# Fitting a nanobody to a ribosomal subunit interface protein

A surface that mixes oily side chains with charged ones poses a chemical problem: a binder must cover the nonpolar groups without stranding nearby charges away from water. This site on the ribosomal subunit interface protein of the pseudomallei group is such a surface.

Target sequence: MKLPLEISIQGMPRSAALEEAIARHAAKLERYCAEIIRCRVSVILDDKHKHQGKPFDVHVDVTIPGREIVSNRESDEDVYVALRDAFGNAERMLDDAASKRRDQTRRSA

Starting nanobody (VHH): QVQLVESGGGLVQAGGSLRLSCAASGFTAPIIDMNWFRRAPGKEREFVAAISQVDDFTFYTDSVQGRFTISRDHAKNTVSLQMNSLRPEDTAVYYCAANTIKRAKWYIYWGQGTRVTVSA

Computed backbone of the complex, before any changes:
């Protein structure tokens, strides 16, 4: 991607393991779109979510030419599961966007 | 009451292998991940490897990728670090660490460390 990965972590200290996991997931996004401009990842440990038993929230924003892909917020009791689910959503949305761009290019030929 | 005990350190020649173990006991809160860190003489402590509690996702720092393998024995509540193709720059005190969450607050617990020396 063209810009450095942006990571925001709130309510908990930065963990080397968590940052490596985020970086690994973010690198996999390029498999679905070669033209990623920016990726922003937010991880929040929030007391409000403890009422649901899922205190971790993960949100992924990806910028590609002409649009932003904003994943659904994923919550879980395990931050690594929430991370996987948020990036899984982003991957699906990027794959869908890339397929539509390829279709438009082929038809215009 | 919470305790992490490392073992398996020692002296080995370059190219050799060691297996570190860390036994966890006394935890009442869920463990999020188990980690290995290391501190070489005169340097800051650095991340080496981690394994998550769920799905056993593994993470490694670049300098050990492909040489070290972290694994977990859920029945014994232990984590291991298999260290292959050791180099003199792997010489350090290796620490086990556990990240936990209790009442939506993040806690980290450390072991005492085990010394690894890799001779040329």

Numbering runs sequentially along each chain, with no antibody scheme, and CDR1 to CDR3 are the nanobody's binding loops. All structures and binding effects here are model predictions, so experiments might show something different. Each variant is compared with the parent, the best design up to that point.

## CDR2 and the target's helices

The first change is Phe57→Asp, at a CDR2 ring that rests against the target's Arg84. Predicted binding is greatly reduced, and no reliable bound arrangement emerges. Aspartate could in principle pair with arginine, but this particular parent may depend on the ring's packing.

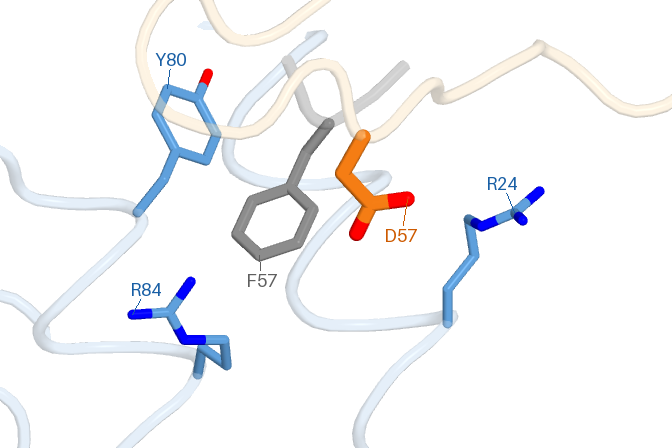
Phe57→Asp, with the old side chain gray, the new one orange, and target residues Arg24, Tyr80 and Arg84 blue. Here and below, any dashes link polar atoms that lie close in one sampled model; a bond that most other predictions lack is treated as absent in the text.

Ser52→Trp and Ala104→Glu alter residues that touch the target's Tyr80 and Asp47, respectively. The pair is predicted to be very harmful, leaving the nanobody's placement uncertain. Crowding by tryptophan and repulsion between the two acids are both plausible causes.

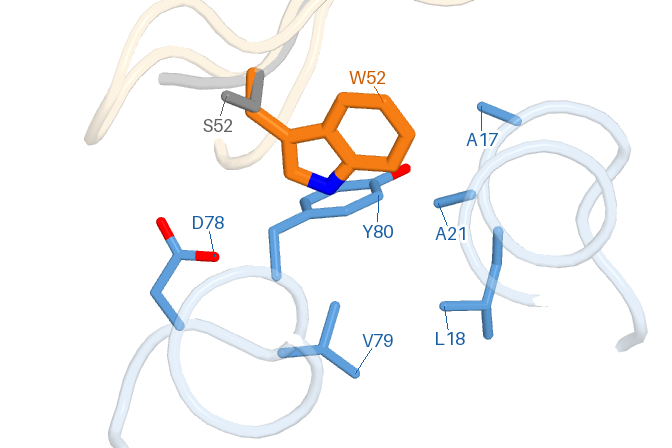
Ser52→Trp, overlaid on the parent's pose, near target residues Ala17, Ala21 and Tyr80.

In CDR1, Pro30→Lys replaces a residue with no lasting target contact. This change is predicted to boost binding, and the variant becomes the parent. Lys30 forms a salt bridge with the target's Glu77, while the binder's Ala50 settles against target Ala17. A long, positive side chain probably suits this acidic loop.

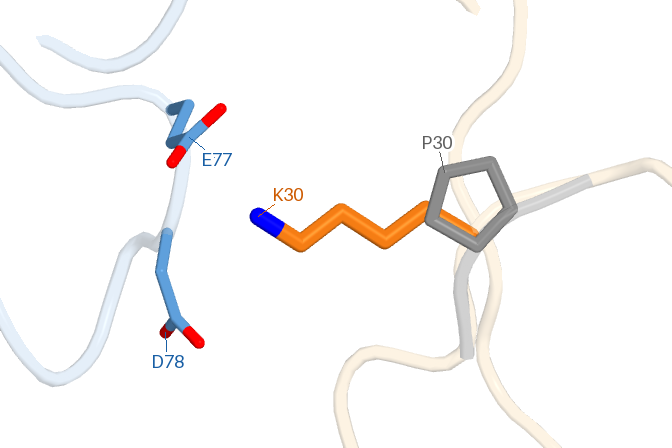
Pro30→Lys beside target residues Glu77 and Asp78.

## CDR3 beside the target's Asp47

Ala104→Met lengthens a side chain that lies against the target's Asp47. Predicted binding is essentially unchanged, so alanine stays. Methionine reaches target Pro55 as well, but the extra contact seems to add little.

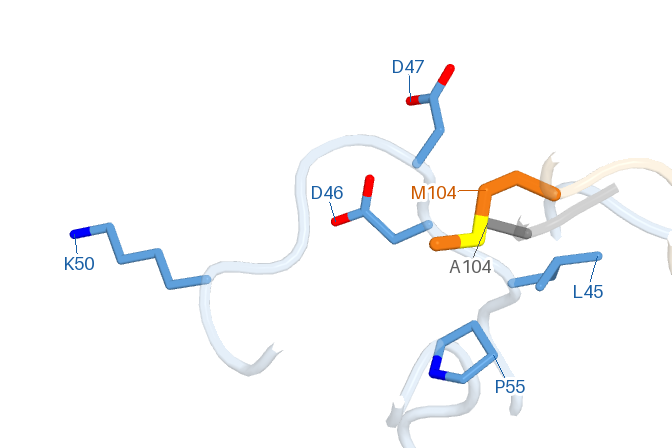
Ala104→Met with target residues Leu45, Asp47 and Pro55.

## Around the target's Tyr80

Ile32→Lys and Asp33→Lys change two CDR1 residues that press on the target's Tyr80, with Asp33 also hydrogen-bonding to it. Together they are predicted to diminish binding sharply. No dependable pose is available to inspect, but two added positive charges may disrupt both the packing and the hydrogen bond.

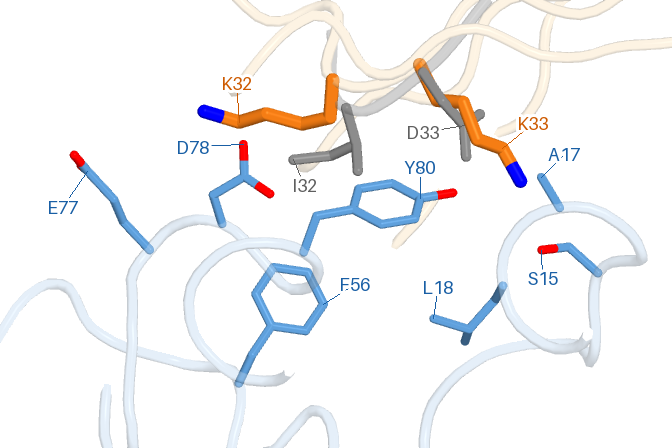
Ile32→Lys and Asp33→Lys, overlaid on the parent's pose, near target residues Ala17, Phe56 and Tyr80.

The same two neighbors of Tyr80 next undergo Ile32→Leu and Asp33→Glu. Predicted binding is again greatly reduced, with no trustworthy pose. Glutamate keeps the charge, but its extra carbon might misplace the hydrogen-bonding group, although this pair alone cannot assign the blame.

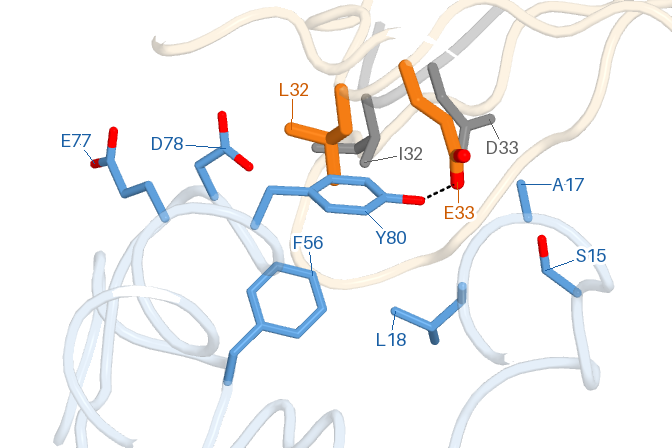
Ile32→Leu and Asp33→Glu with target residues Ala17, Phe56 and Tyr80.

Another variant combines Ile32→Leu with Ser52→Ile, at positions that meet the target's Tyr80 from different loops. Predicted binding is greatly improved, and both changes enter the parent. Leu32 touches target Phe56 and Asp78 as well as Tyr80, while Ile52 lies against that tyrosine. Elsewhere, the binder's Lys30 gains a salt bridge to Asp78, its Asp33 meets Ala17, and its Phe57 meets Arg24.

Closer nonpolar packing around the tyrosine is a likely reason, though neither change can claim sole credit. Since leucine is acceptable here, suspicion for the previous variant's loss falls mainly on Glu33.

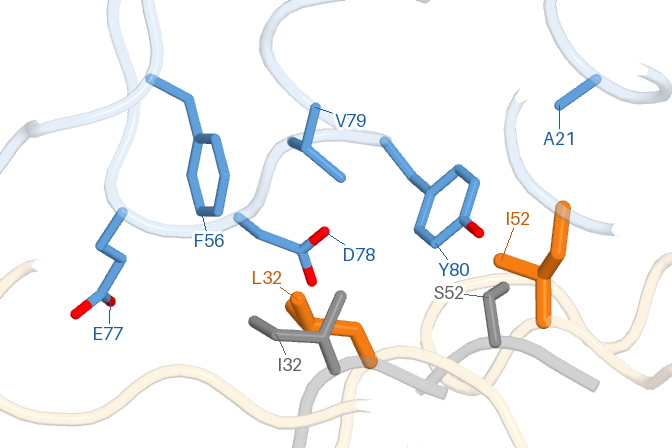
Ile32→Leu and Ser52→Ile with target residues Phe56, Asp78 and Tyr80.

## The nonpolar patch under CDR3

Ile101→Trp changes a residue touching target Leu45 and Phe56, while Trp106→Met changes one covering target Met12, Pro13 and Phe56. The combination is predicted to be very harmful. Both positions keep their partners, and Trp101 adds Pro55, but the binder's Leu32 loses Phe56 and its Ala104 loses Asp47 and Pro55. Redistributing bulk may push neighboring residues out of place.

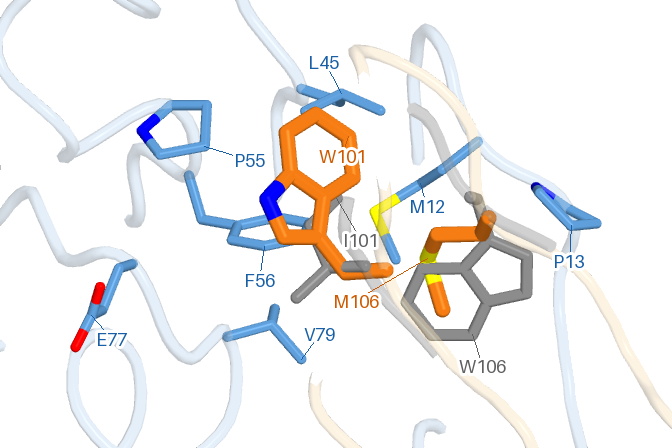
Ile101→Trp and Trp106→Met with target residues Met12, Pro13, Leu45 and Phe56.

Asn35→Ser, at a residue that only grazes target Ala17, is paired with Trp106→Pro on the same nonpolar patch. This variant is predicted to diminish binding. Ser35 makes no stable contact, and Pro106 keeps target Met12 and Pro13 while exchanging Phe56 for Leu45. Proline offers less surface and constrains the backbone, either of which could matter, as could the serine.

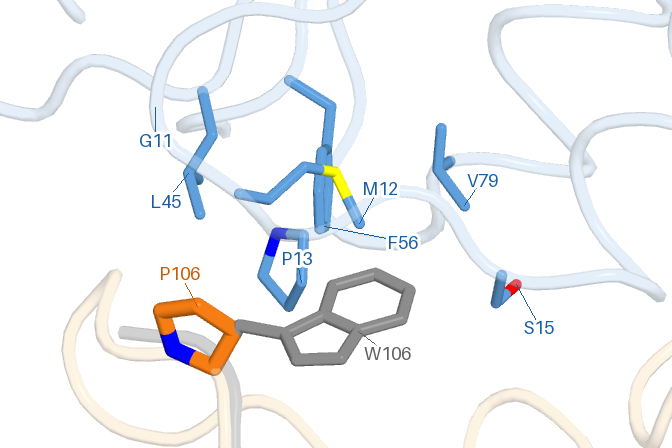
Trp106→Pro with target residues Met12, Pro13, Leu45 and Phe56.

Next, Trp106→Gln accompanies Val54→Tyr, whose original valine lightly brushes target Asp78, Tyr80 and Val81. Predicted binding is much reduced. Tyr54 lies against target Val81 and Arg84 and hydrogen-bonds to the arginine, while Gln106 retains only Met12 and Pro13. Polar glutamine is probably a poor cover for this patch, though the tyrosine may carry its own cost.

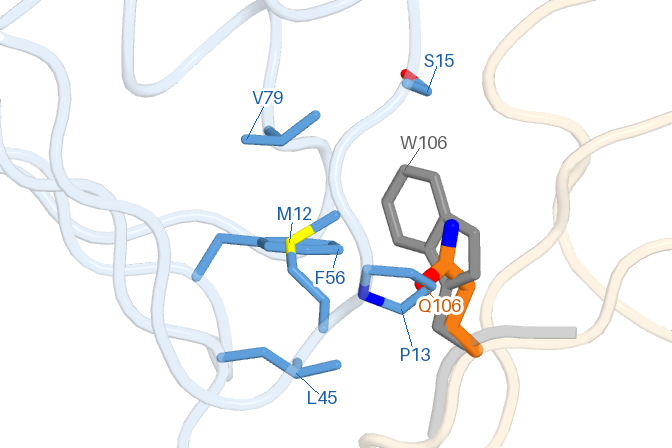
Trp106→Gln with target residues Met12, Pro13 and Phe56.

## Side-chain shape at the target's Tyr80

Ile52→Leu moves a branch within a side chain that contacts the target's Tyr80. The change is predicted to be harmful. Leucine still touches the tyrosine, and the binder's Asp55 gains a salt bridge to Arg84, but its Phe57 leaves Arg24. Because the two side chains are isomers, shape probably matters here, perhaps through the way CDR2 sits.

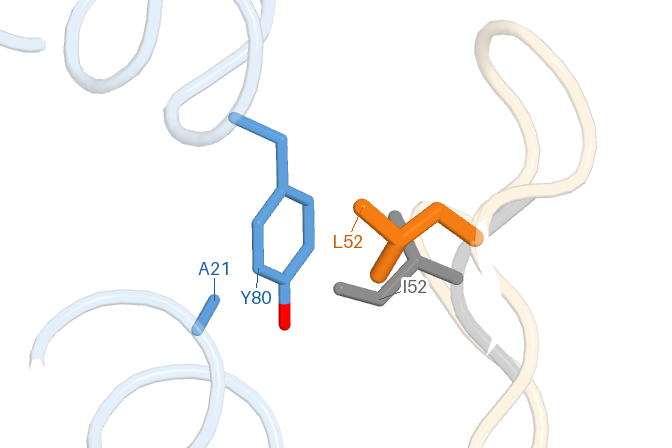
Ile52→Leu with target residues Ala21 and Tyr80.

Leu32→Tyr puts a ring where leucine meets target Phe56, Asp78 and Tyr80. A large reduction in predicted binding follows. Tyrosine keeps those partners and adds a hydrogen bond to the backbone of target Glu77. In CDR3, Trp106 gains target Val79 and Ala104 loses Pro55. These contacts do not explain so large a loss, though the ring may be too bulky.

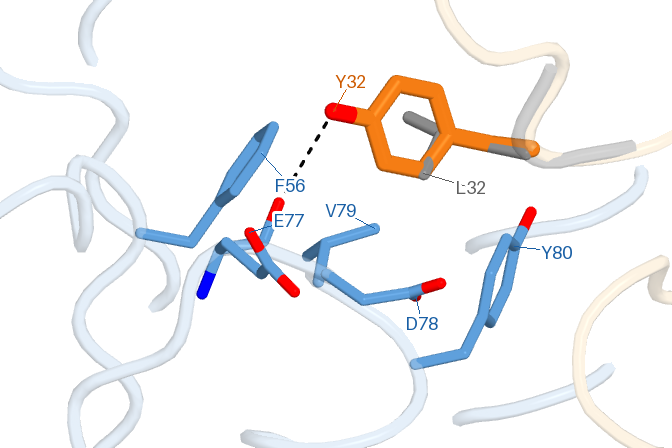
Leu32→Tyr with target residues Phe56, Glu77, Asp78 and Tyr80.

## CDR3 across the target's Pro13 and Pro55

Ala104→Ile and Trp106→His alter the contacts with target Asp47 and Pro55 and with target Met12, Pro13 and Phe56, respectively. Predicted binding is reduced. Ile104 keeps alanine's partners, whereas His106 touches only Pro13 and Leu45. Its smaller, more polar ring may cover the patch less well.

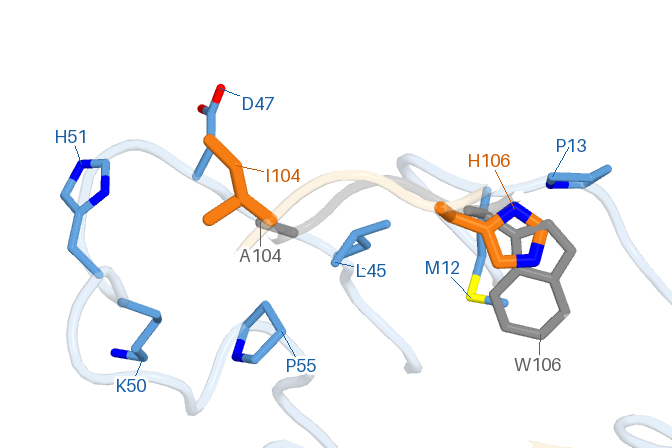
Ala104→Ile and Trp106→His with target residues Pro13, Leu45, Asp47 and Pro55.

Starting from those same parent contacts, Ala104→Ile is now paired with Trp106→Tyr. This pair is predicted to be harmless but offers no clear gain, so the parent stays. Ile104 touches target Asp47, and Tyr106 covers Met12, Pro13 and Leu45. The two Ile104 variants differ only at position 106, which suggests that a large aromatic surface matters more there than contact with Phe56 itself.

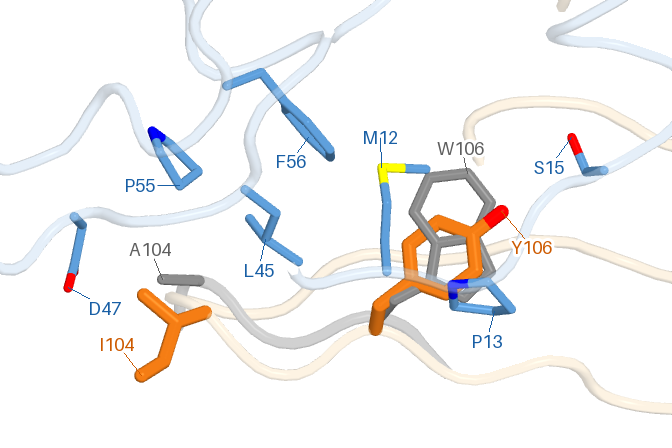
Ala104→Ile and Trp106→Tyr with target residues Met12, Pro13, Leu45 and Asp47.

## Between the target's Phe56 and Tyr80

Leu32→Val shortens the side chain that spans target Phe56, Asp78 and Tyr80. It is predicted to diminish binding. Valine no longer reaches Phe56, and the binder's Phe59 loses Arg24, although its Trp106 gains Val79. Taken with the tyrosine result, this suggests a space that fits leucine's intermediate size.

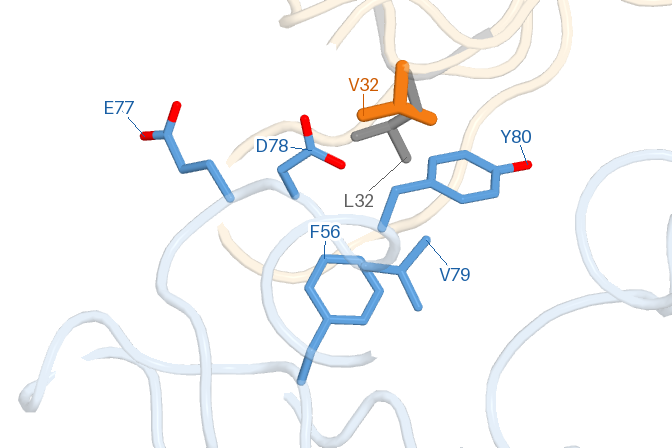
Leu32→Val with target residues Phe56, Asp78 and Tyr80.

## The target's Arg24 and the interface margins

Gln53→Ala changes a residue without a steady partner, and Phe57→Asp replaces a ring that now rests on target Arg24. The pair is predicted to be helpful, and both changes are carried forward. Ala53 also lacks a steady partner, but Asp57 forms a salt bridge with Arg24, and the binder's Thr58 gains a backbone hydrogen bond to that arginine.

Phe57→Asp alone is predicted to be very harmful in the starting design, where the ring lies against Arg84. The intervening changes may position CDR2 so that aspartate finds a partner, though an indirect contribution from Ala53 cannot be excluded.

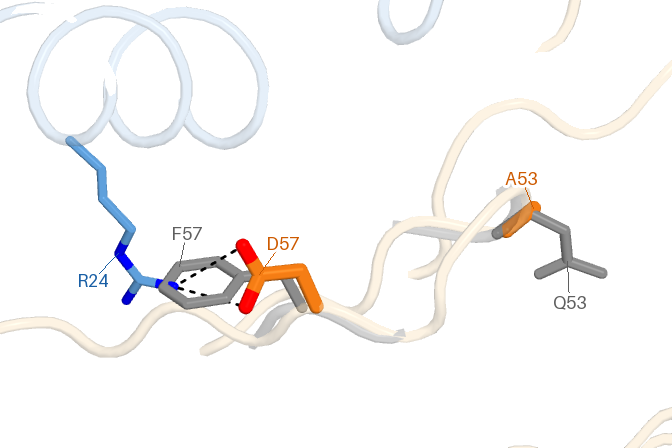
Gln53→Ala and Phe57→Asp with target residue Arg24.

In CDR3, Ile108→Thr makes a residue with no persistent target contact smaller and more polar. Predicted binding is about the same, and isoleucine is kept. Threonine likewise stays clear of the target, which probably explains the tolerance, although the binder's Phe47 loses its contact with Glu20.

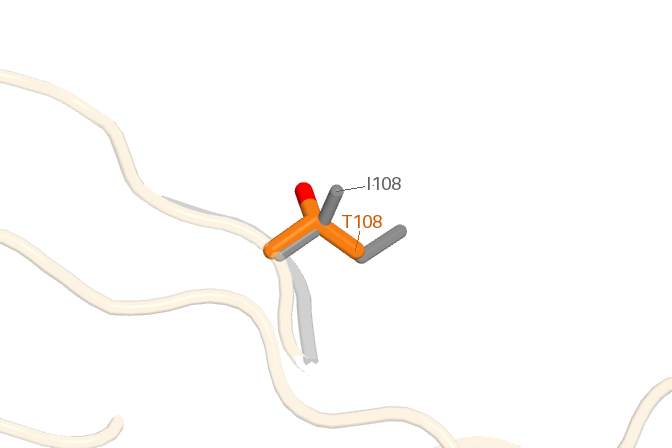
Ile108→Thr, with no target residue close enough to be drawn.

## The whole interface

The best design overall carries Pro30→Lys, Ile32→Leu, Ser52→Ile, Gln53→Ala and Phe57→Asp. Its predicted binding is greatly improved over the start, and its interface is modelled with confidence.

Final sequence: QVQLVESGGGLVQAGGSLRLSCAASGFTAKILDMNWFRRAPGKEREFVAAIIAVDDDTFYTDSVQGRFTISRDHAKNTVSLQMNSLRPEDTAVYYCAANTIKRAKWYIYWGQGTRVTVSA

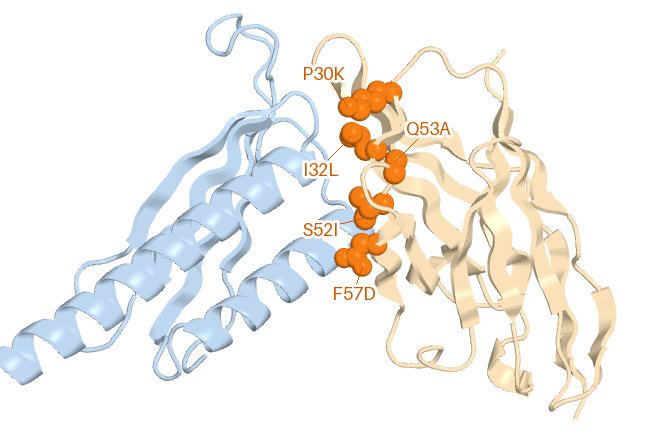
The final complex, with the target pale blue, the binder pale orange, and side chains that differ from the start as orange spheres.

The predictions favor a binder that surrounds the target's Tyr80 with closely fitted aliphatic side chains, leucine at 32 and isoleucine at 52, while Asp33 supplies a hydrogen bond. In CDR3 they favor a large aromatic at 106 over target Met12 and Pro13, with Ile101 retained against Leu45 and Phe56. The binder's Phe47 and Phe59 also rest on a target helix, but no variant tests them.

Charges are favored where they have partners: Lys30 by the target's Glu77 and Asp78, and Asp57 by Arg24, provided the surrounding residues allow that pairing. Binder position 104 tolerates methionine, and 108 tolerates threonine.

The predictions argue against valine or tyrosine at 32 and leucine at 52. With less certainty, because the changes come in pairs, they also discourage replacing Asp33, putting tryptophan at 52 or 101, placing an acid at 104, or giving up the large ring at 106.